An antibody aimed at this site on a nucleotidyltransferase domain-containing protein from Variovorax faced a mixed chemical problem. Acidic side chains, which are costly to strip of water, lay beside bulky helical tryptophans and exposed strand backbone.

The target sequence: MPALLRRPIGDILRDRSDARRAFLRPQIERTLVELRRNGVTCEVIGSFARVNETIDAETDLDILVERKGALTEGEIWNLAWSNLTDVDVDLVFAEHLPPRKVALMKEHARG

The starting antibody Fv: VH: QVQLVQSGAEVKKPGASVKVSCKASGYSFTKAYMHWVRQAPGQGLEWMGYIKAKIDAIKYNEKFKGKATMTSDTSASTAYMELSSLRSDDTAVYYCARFRKRIRSLDYWGQGTTVTVSS VL: DIVMTQSPSTLSASVGDRVTITCKASQSISNFLAWYQQKPGKAPKLLISDATTLQSGVPSRFSGSGSGTEFTLTISSLQPDDFATYFCQQTDTVPFTFGQGTKLEIK

Folding the sequences together gives this model.
């Protein structure tokens, strides 16, 4: 690339964000499938759920756990870490929060 | 390089309240959980709860609901715990500690804040 | 709540001894157990995470083992710096309960 044709920084950051999302998608999908197979009710929330939001290497993957099913909190964490080797995950357990706050987190995830 | 620095010792009378601060440095305050642990004189450690400022998630041990209130100020990288309606059996050392989810453990602890409740 | 029971409550030993401290959970916690060392007037220090993972800077004479409901902390050859109180903590299910502690004293 000639030095005079530098791309805007915003476009570079968005391209990196899209590539990172695509790279992580199989890990995320596998994690959700495995959790749900064990009776866990869960969904992605936060920055990863909002597809137009730019993410980077420091962005955590937030997963809302509405029901634990047959697993303990520790087992859910272990399962997530086993499948999510390239991103930090945050688990948010709905049973620890007021229902209104859970509803807001789900609304913000949908945009 | 990680440091948790707590506010100084407090001596209170029954019925008063106290607010303990825990200032974090050397890491991104909003990316980690801050836990609170107490230790009464001659006794073991008791888990009180946690706060994670980014997602504004707070969990109390049921034993301390109504007694403890945990808050944070992300702009100051500081966690707070307020104890209300103090009784003599609230006399203890109160610790803040950083919880690392990957190791599921409290890897850095504050120096502790001694709260003494006496008449 | 998951009850964590440590044994013994107090242990007397000499420099050079091999000691073990046991922590038992009232239900399975898989490997979600941490070990801490606490000296008088000081905050606890993390020694071992995930039942067996030695933390950076912790001497290799410390080791952890176990899973499910029974866990051990072993010190292979006691040094003077090791006389302290030791706590286990389960981090499987909130509340993240501690054992009652084991005081390791010089004989």
């Amino acid at each position: 690339m000639p030095a005079l044709l530098r791309r805007p920084i915003g476009d570079i950051l968005r391209d990196r964000s899209d590539a990172r999302r695509a790279f992580l998608r199989p890990q995320i999908e596998r994690t959700l499938v495995e959790l749900r197979r064990n009776g866990v009710t869960c969904e992605v929330i936060g920055s990863f759920a909002r597809v137009n939001e730019t993410i980077d290497a420091e962005t955590d993957l937030d997963i809302l756990v509405e029901r634990k099913g047959a697993l303990t909190e520790g087992e859910i964490w272990n399962l997530a870490w086993s499948n999510l080797t390239d991103v930090d995950v945050d688990l948010v357990f709905a049973e620890h929060l007021p229902p209104r706050k859970v509803a807001l987190m789900k609304e913000h995830a949908r945009g | 390089q990680v440091q948790l620095v707590q506010s100084g010792a407090e001596v209170k009378k029954p019925g008063a309240s106290v607010k303990v601060s825990c200032k974090a440095s050397g890491y991104s305050f909003t990316k980690a959980y801050m836990h609170w642990v107490r230790q009464a004189p001659g006794q073991g450690l008791e888990w009180m709860g946690y706060i994670k400022a980014k997602i504004d998630a707070i969990k109390y041990n049921e034993k301390f609901k109504g007694k403890a209130t945990m808050t944070s100020d992300t702009s100051a990288s500081t966690a707070y715990m307020e104890l209300s309606s103090l009784r003599s059996d609230d006399t203890a050392v109160y610790y803040c500690a950083r919880f690392r989810k990957r190791i599921r453990s409290l890897d850095y602890w504050g120096q502790g804040t001694t709260v003494t409740v006496s008449s | 709540d998951i009850v964590m029971t440590q044994s013994p409550s107090t242990l007397s030993a000499s420099v050079g001894d091999r000691v073990t401290i046991t922590c038992k959970a009232s239900q399975s916690i898989s490997n979600f157990l941490a070990w801490y060392q606490q000296k008088p007037g000081k905050a606890p220090k993390l020694l071992i995470s995930d039942a067996t993972t030695l933390q950076s800077g912790v001497p290799s004479r410390f080791s952890g083992s176990g899973s499910g409901t029974e866990f051990t902390l072993t010190i292979s050859s006691l040094q003077p710096d090791d006389f302290a109180t030791y706590f286990c903590q389960q981090t499987d299910t909130v509340p993240f309960t501690f054992g009652q502690g084991t005081k390791l004293e010089i004989k």

Every structure and binding effect here was computed rather than measured. Antibody residues carry H: or L: for the heavy or light chain and are numbered sequentially along it; target residues have no prefix. Each variant was built on and compared with the best design so far, the incumbent.

## Variant 1: L:Asn31

The mutation was L:Asn31 to Lys, at a CDR-L1 position with no lasting target contact. On this prediction, it would make binding stronger, and it entered the incumbent. The lysine only grazed Asn78, while H:Lys31 gained a salt bridge to Glu58. Attraction to the acidic site may have helped, but the contacts offered no clear explanation.

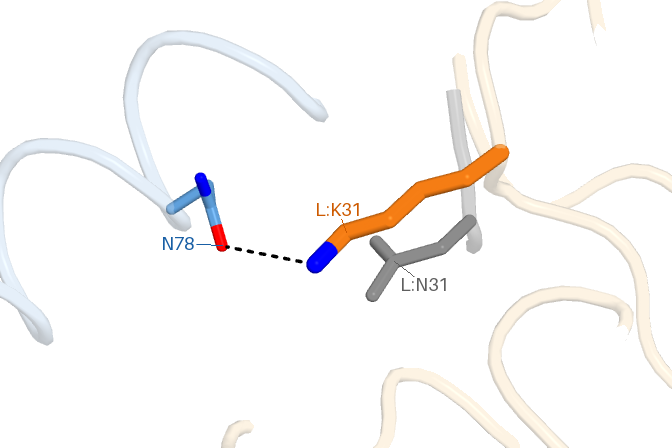
L:Asn31 to Lys beside Asn78, with the old side chain gray, the new one orange and the target blue. Each close-up shows one of several predicted models, with close polar atoms joined by dashes; the text follows the consensus of the predictions, so the two can differ.

## Variant 2: H:Tyr33, L:Ser30, L:Thr93

H:Tyr33 to Phe came with L:Ser30 to Gly and L:Thr93 to Tyr. H:Tyr33 had hydrogen-bonded to the Leu91 backbone and L:Ser30 to Glu75, while L:Thr93 had brushed Lys68, Thr72 and Glu73. Predicted affinity fell far below the incumbent's. No reliable bound structure emerged, leaving the cause unresolved.

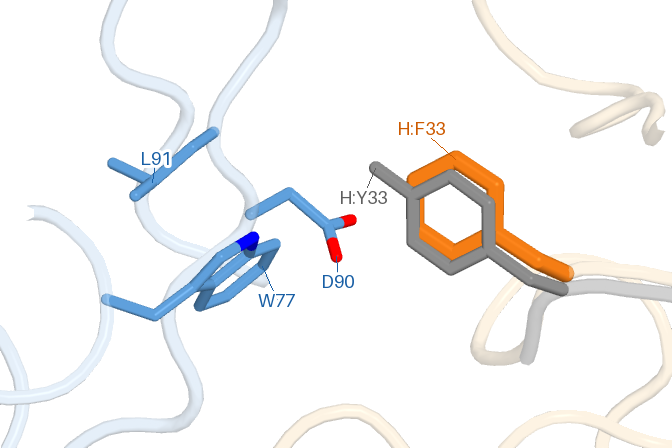
H:Tyr33 to Phe, with Trp77, Asp90 and Leu91.

## Variant 3: H:Arg104, L:Lys31

H:Arg104 to Lys changed a CDR-H3 residue resting on Trp77, and L:Lys31 to Gln changed the one grazing Asn78. The modelled outcome was a wash. H:Lys104 lay against Trp77 and Trp81, and L:Gln31 hydrogen-bonded to Asn78, but H:Lys101 lost its Trp81 contact. Gains and losses may have cancelled.

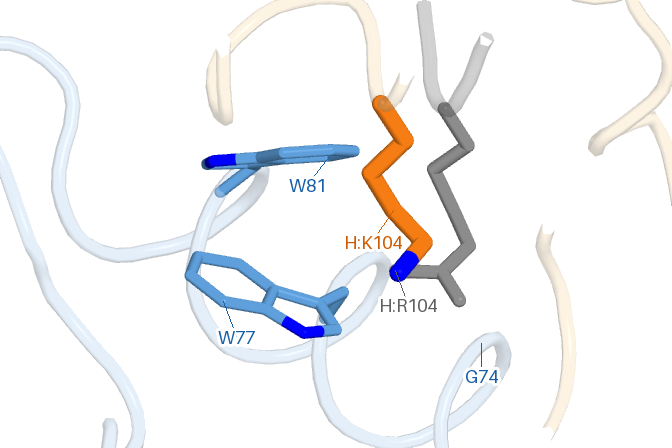
H:Arg104 to Lys, with Gly74, Trp77 and Trp81.

## Variant 4: H:Tyr33

H:Tyr33 to Glu replaced the CDR-H1 residue bonded to the Leu91 backbone. Binding was predicted to be no different. The glutamate found no stable partner, but H:Lys52 picked up a hydrogen bond to that backbone, possibly compensating.

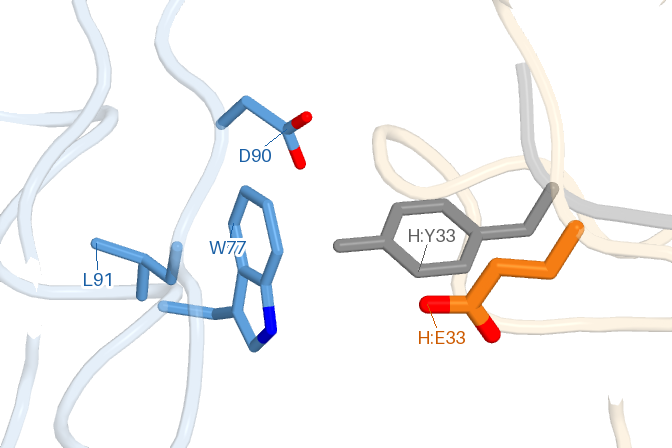
H:Tyr33 to Glu, with Trp77, Asp90 and Leu91.

## Variant 5: H:Arg102, L:Val94

H:Arg102 to Met was paired with L:Val94 to Gln. The arginine had leaned on Trp81, and the CDR-L3 valine on Glu73 and His96. Computed affinity stayed level. Methionine kept the Trp81 contact, suggesting that this packing needed no charge, while glutamine hydrogen-bonded to Glu73 and still touched His96.

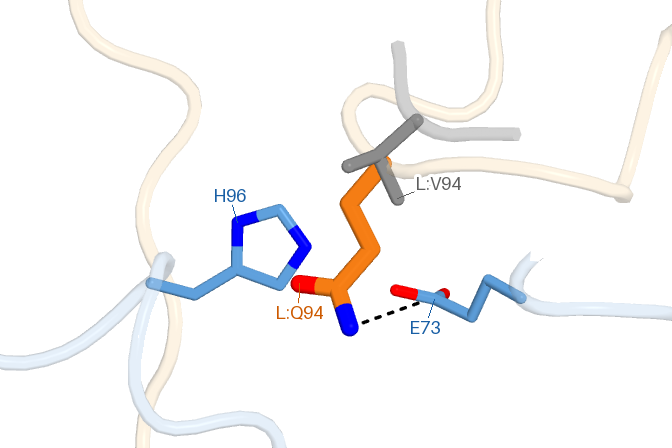
L:Val94 to Gln, with Glu73 and His96.

## Variant 6: H:Arg104, L:Val94

H:Arg104 to Leu and L:Val94 to Ser altered the arginine on Trp77 and the valine against Glu73 and His96. The predicted outcome was a gain, and both mutations were kept.

Leucine sat against Gly74 and Trp77. Serine hydrogen-bonded to Glu73 through both side chain and backbone, and L:Asp92 added a backbone bond to the same residue. A hydrophobic group plausibly suited the indole, and a small hydroxyl the carboxylate, but neither mutation was tested alone.

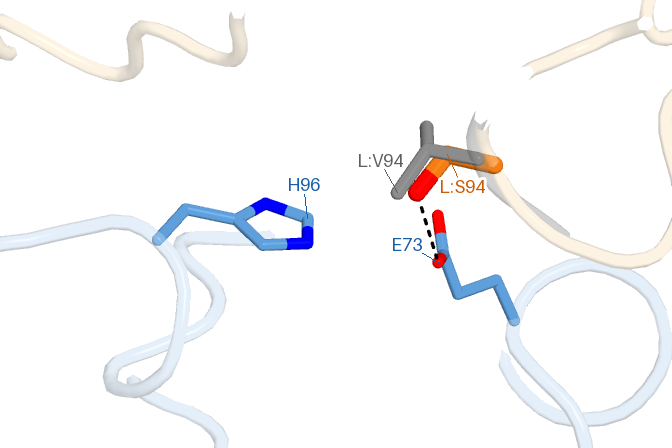
L:Val94 to Ser, with Glu73 and His96.

## Variant 7: H:Tyr33 again

H:Tyr33 to Glu returned in the new incumbent, where the tyrosine touched Trp77 as well as the Leu91 backbone. On this prediction, it would leave binding unchanged. The glutamate sat near the similarly charged Asp90, and H:Lys101 switched its salt bridge from Asp90 to Asp60. Such rearrangement may have offset the repulsion.

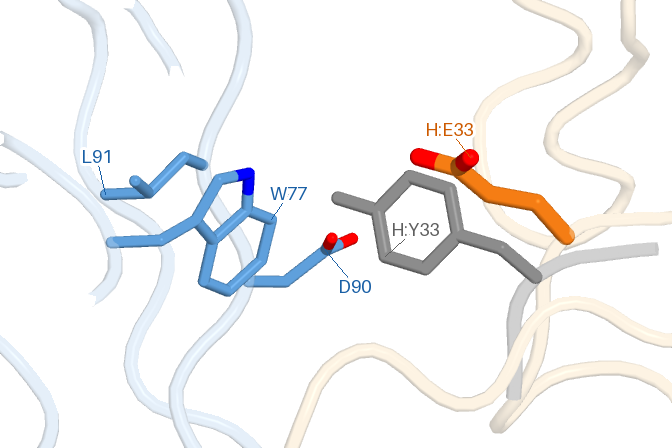
H:Tyr33 to Glu, shown with Trp77, Asp90 and Leu91.

## Variant 8: L:Phe96

L:Phe96 to Arg replaced a CDR-L3 ring that just reached Glu73. Modelled affinity held level with the incumbent's. Arginine formed a salt bridge with Glu73, but H:Asp56 lost its bridge to the target's Lys101, perhaps an even trade.

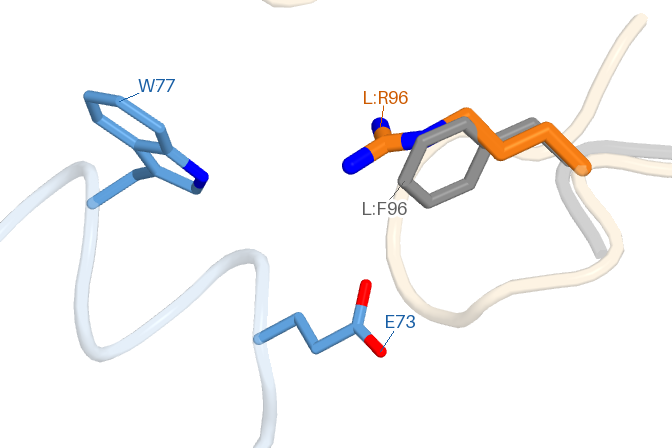
L:Phe96 to Arg, with Glu73 and Trp77.

## Variant 9: H:Arg100

H:Arg100 to Asn changed a CDR-H3 residue with no persistent target contact. The computed outcome was a gain, making this the incumbent. Asparagine did not engage the target either, although H:Arg102 replaced H:Lys31 as the salt-bridge partner of Asp88. Any benefit was presumably indirect, perhaps through less crowding of positive charge in the loop.

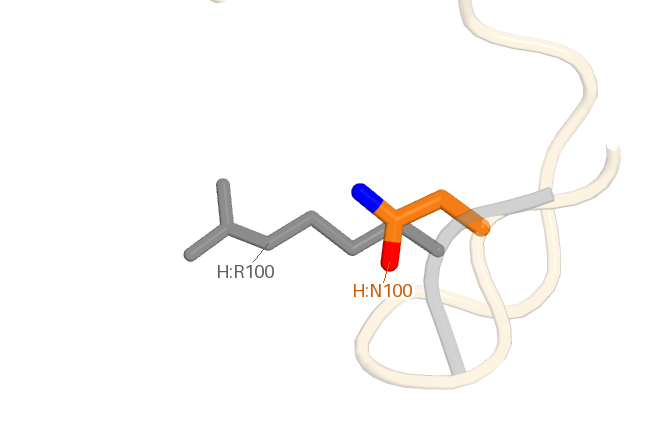
H:Arg100 to Asn, with no target residue near enough to show.

## Variant 10: H:Ile55

H:Ile55 to Ser shrank a CDR-H2 residue that lay against Val92 and Met105 and bonded through its backbone to the target's Lys101. Binding was expected to be about the same. Serine only skimmed Met105, but new contacts from H:Lys31, H:Lys52 and H:Asp56 may have made up the difference.

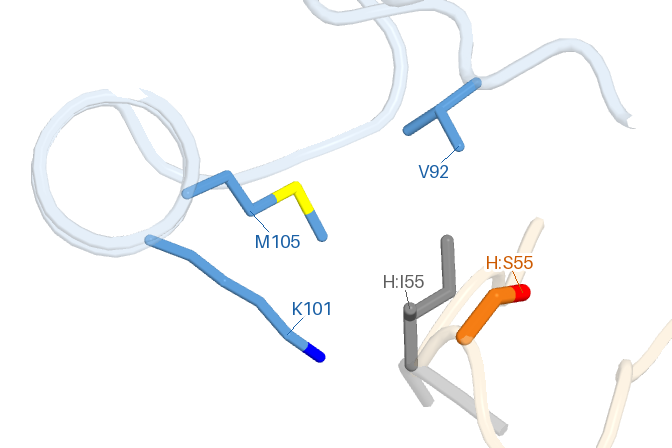
H:Ile55 to Ser, with the target's Val92, Lys101 and Met105.

## Variant 11: H:Leu104

H:Leu104 to Pro changed the leucine resting on Trp77. Predicted affinity fell. Proline made no sustained target contact, and H:Lys101 lost its backbone bond to Trp81 and its bridge to Asp88. The likely cost was lost packing together with a constraint on the loop's shape.

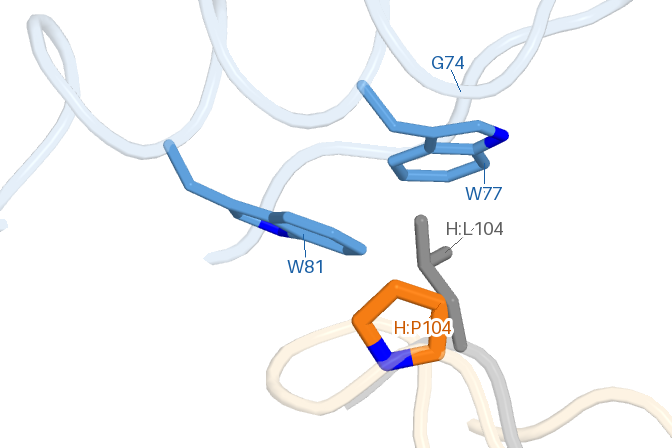
H:Leu104 to Pro, with Gly74, Trp77 and Trp81.

## Variant 12: H:Asp56, H:Lys59, H:Lys101

This variant combined H:Asp56 to Leu, H:Lys59 to Val and H:Lys101 to Glu. The first residue had brushed the target's Leu97 and Lys101, and the second had rested on His96. H:Lys101 had touched both tryptophans, bridged Asp88 and Asp90, and bonded to the Val89 backbone. The modelled outcome was a large loss.

H:Leu56 made a backbone bond to the target's Lys101, and H:Val59 stayed on His96. H:Glu101 kept Trp77 but lost the salt bridges and brought negative charge near Asp90. That reversal was the likeliest cause, though it was not isolated.

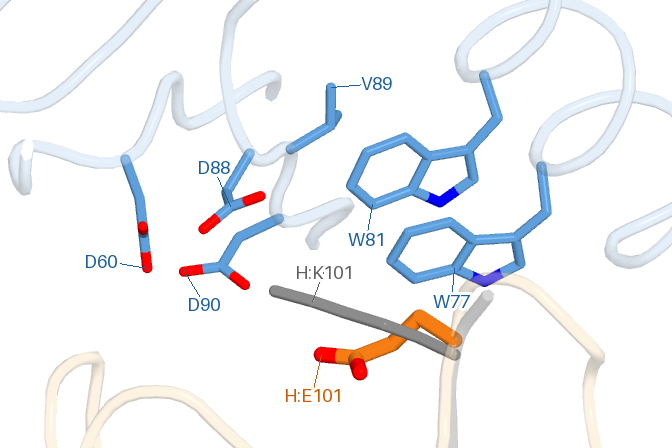
H:Lys101 to Glu, with Asp60, Trp77, Trp81, Asp88, Val89 and Asp90.

## Variant 13: H:Tyr33, H:Arg102, L:Phe32

H:Tyr33 to Arg accompanied H:Arg102 to Leu and L:Phe32 to Tyr. H:Tyr33 had contacted Trp77 and Leu91, H:Arg102 had engaged Trp81 and Asp88, and L:Phe32 had covered Gly74, Glu75 and Asn78. On this prediction, the combination would make binding weaker.

H:Arg33 bridged to Asp90 while H:Lys101 lost that partner. H:Leu102 retained Trp81 but could not pair with Asp88, and L:Tyr32 preserved the ring's contacts. Disturbed charge pairing was one possible explanation.

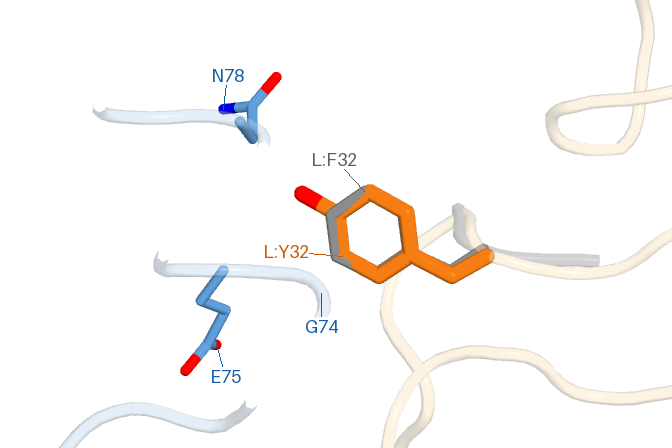
L:Phe32 to Tyr, with Gly74, Glu75 and Asn78.

## Variant 14: H:Lys52, H:Ile55

H:Lys52 to Tyr and H:Ile55 to Trp replaced a salt-bridge partner of Asp90 and the isoleucine on Val92 and Met105. Computed affinity stayed level. Tyrosine hydrogen-bonded to Asp90, and tryptophan extended the packing to Ile45, Gly46 and Asp62. Covering more surface here apparently added little.

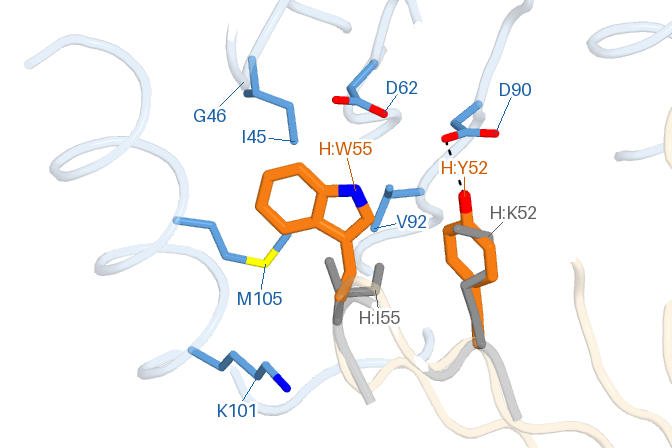
H:Ile55 to Trp and H:Lys52 to Tyr, with Ile45, Gly46, Asp62, Asp90, Val92 and Met105.

## Variant 15: H:Tyr33, H:Lys52, H:Ile55

H:Tyr33 to Gln, H:Lys52 to Ser and H:Ile55 to Asp came together. The tyrosine had contacted Trp77 and Leu91, the lysine Asp90, and the isoleucine Val92, Met105 and the target's Lys101. The predicted outcome was a gain, and all three entered the incumbent.

H:Gln33 and H:Ser52 had no regular target partners, and H:Asp55 touched Val92 while sitting near the like-charged Asp90. Those contacts did not explain the gain. It may have arisen elsewhere: H:Lys31 bridged to Asp88, H:Asp56 bridged to the target's Lys101, and H:Ile58 formed a backbone-to-backbone bond with His96.

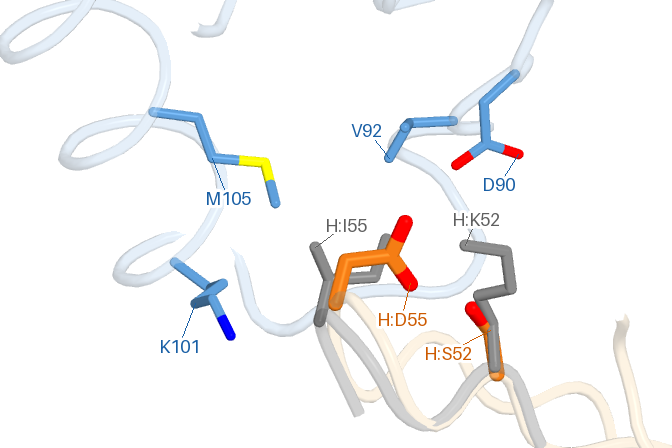
H:Ile55 to Asp and H:Lys52 to Ser, with the target's Asp90, Val92, Lys101 and Met105.

## Variant 16: H:Lys59, H:Arg102, L:Phe32

H:Lys59 to Arg joined H:Arg102 to Val and L:Phe32 to Gln. The lysine had touched His96, the arginine Trp81 and Asp88, and the phenylalanine Gly74, Glu75 and Asn78. Binding was predicted to be much weaker.

H:Arg59 still met His96, H:Val102 kept Trp81 without the Asp88 bridge, and L:Gln32 made only glancing contact with Gly74 and Asn78. Losing the ring's packing and the bridge could both have contributed.

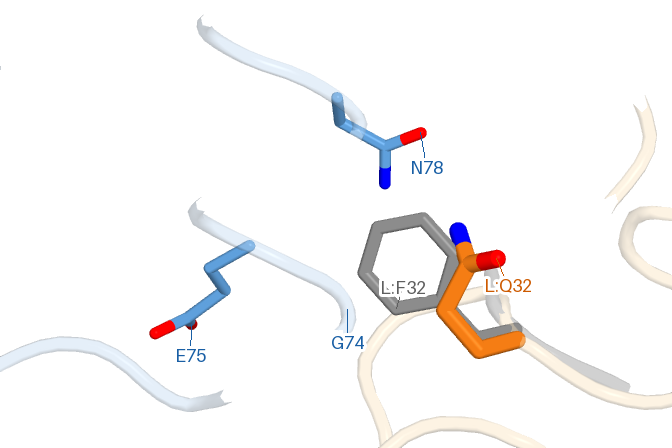
L:Phe32 to Gln, with Gly74, Glu75 and Asn78.

## Variant 17: H:Ala57, H:Leu104, L:Ser94

The mutations were H:Ala57 to Leu, H:Leu104 to Trp and L:Ser94 to Arg. The alanine had nestled against His96 and Leu97, the leucine against Gly74 and Trp77, and the serine had bonded to Glu73. Modelled affinity fell steeply. The antibody could not be placed reliably on the target, so crowding by the larger side chains remained a guess.

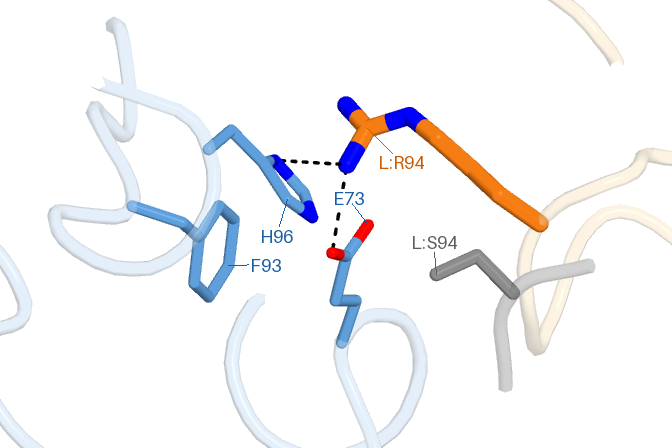
L:Ser94 to Arg, with Glu73, Phe93 and His96.

## What the predictions favored

Variant 15 was the best design, predicted to bind far better than the start. It carried H:Tyr33 to Gln, H:Lys52 to Ser, H:Ile55 to Asp, H:Arg100 to Asn, H:Arg104 to Leu, L:Asn31 to Lys and L:Val94 to Ser.

Its sequence: VH: QVQLVQSGAEVKKPGASVKVSCKASGYSFTKAQMHWVRQAPGQGLEWMGYISAKDDAIKYNEKFKGKATMTSDTSASTAYMELSSLRSDDTAVYYCARFNKRILSLDYWGQGTTVTVSS VL: DIVMTQSPSTLSASVGDRVTITCKASQSISKFLAWYQQKPGKAPKLLISDATTLQSGVPSRFSGSGSGTEFTLTISSLQPDDFATYFCQQTDTSPFTFGQGTKLEIK

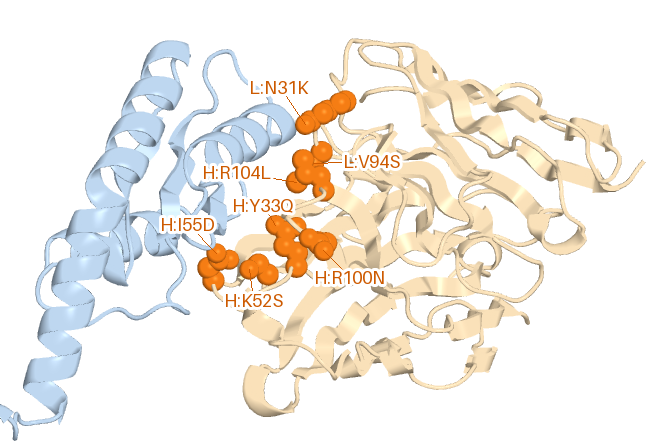
The whole final complex, with the target pale blue, the antibody pale orange and side chains that differ from the start as orange spheres.

The predictions favored positive side chains placed within reach of the target's acidic cluster. In the final model, H:Lys31, H:Lys54, H:Lys101 and H:Arg102 together paired with Asp60, Asp62, Asp88 and Asp90. Placement seemed to matter more than total charge, since replacing the unengaged H:Arg100 helped.

Along the tryptophan-bearing helix, they favored nonpolar surface: H:Leu104 on Trp77, the long stems of H:Lys101 and H:Arg102 on Trp81, and the ring of L:Phe32 over Gly74. Hydrogen bonds flanked that packing, from L:Asp92 to Thr72, the small L:Ser94 to Glu73, and L:Lys31 to Asn78. CDR-H2 held His96 through H:Tyr50 and H:Ala57 to H:Lys59, while the acidic H:Asp56 met the target's Lys101. Heavy-chain positions 33, 52 and 55 tolerated very different side chains.

The predictions argued against proline at H:104. Less certainly, because these mutations came in groups, they also disfavored an acid at H:101, losing the ring at L:32 together with the H:Arg102 salt bridge, and enlarging H:57, H:104 and L:94 at once.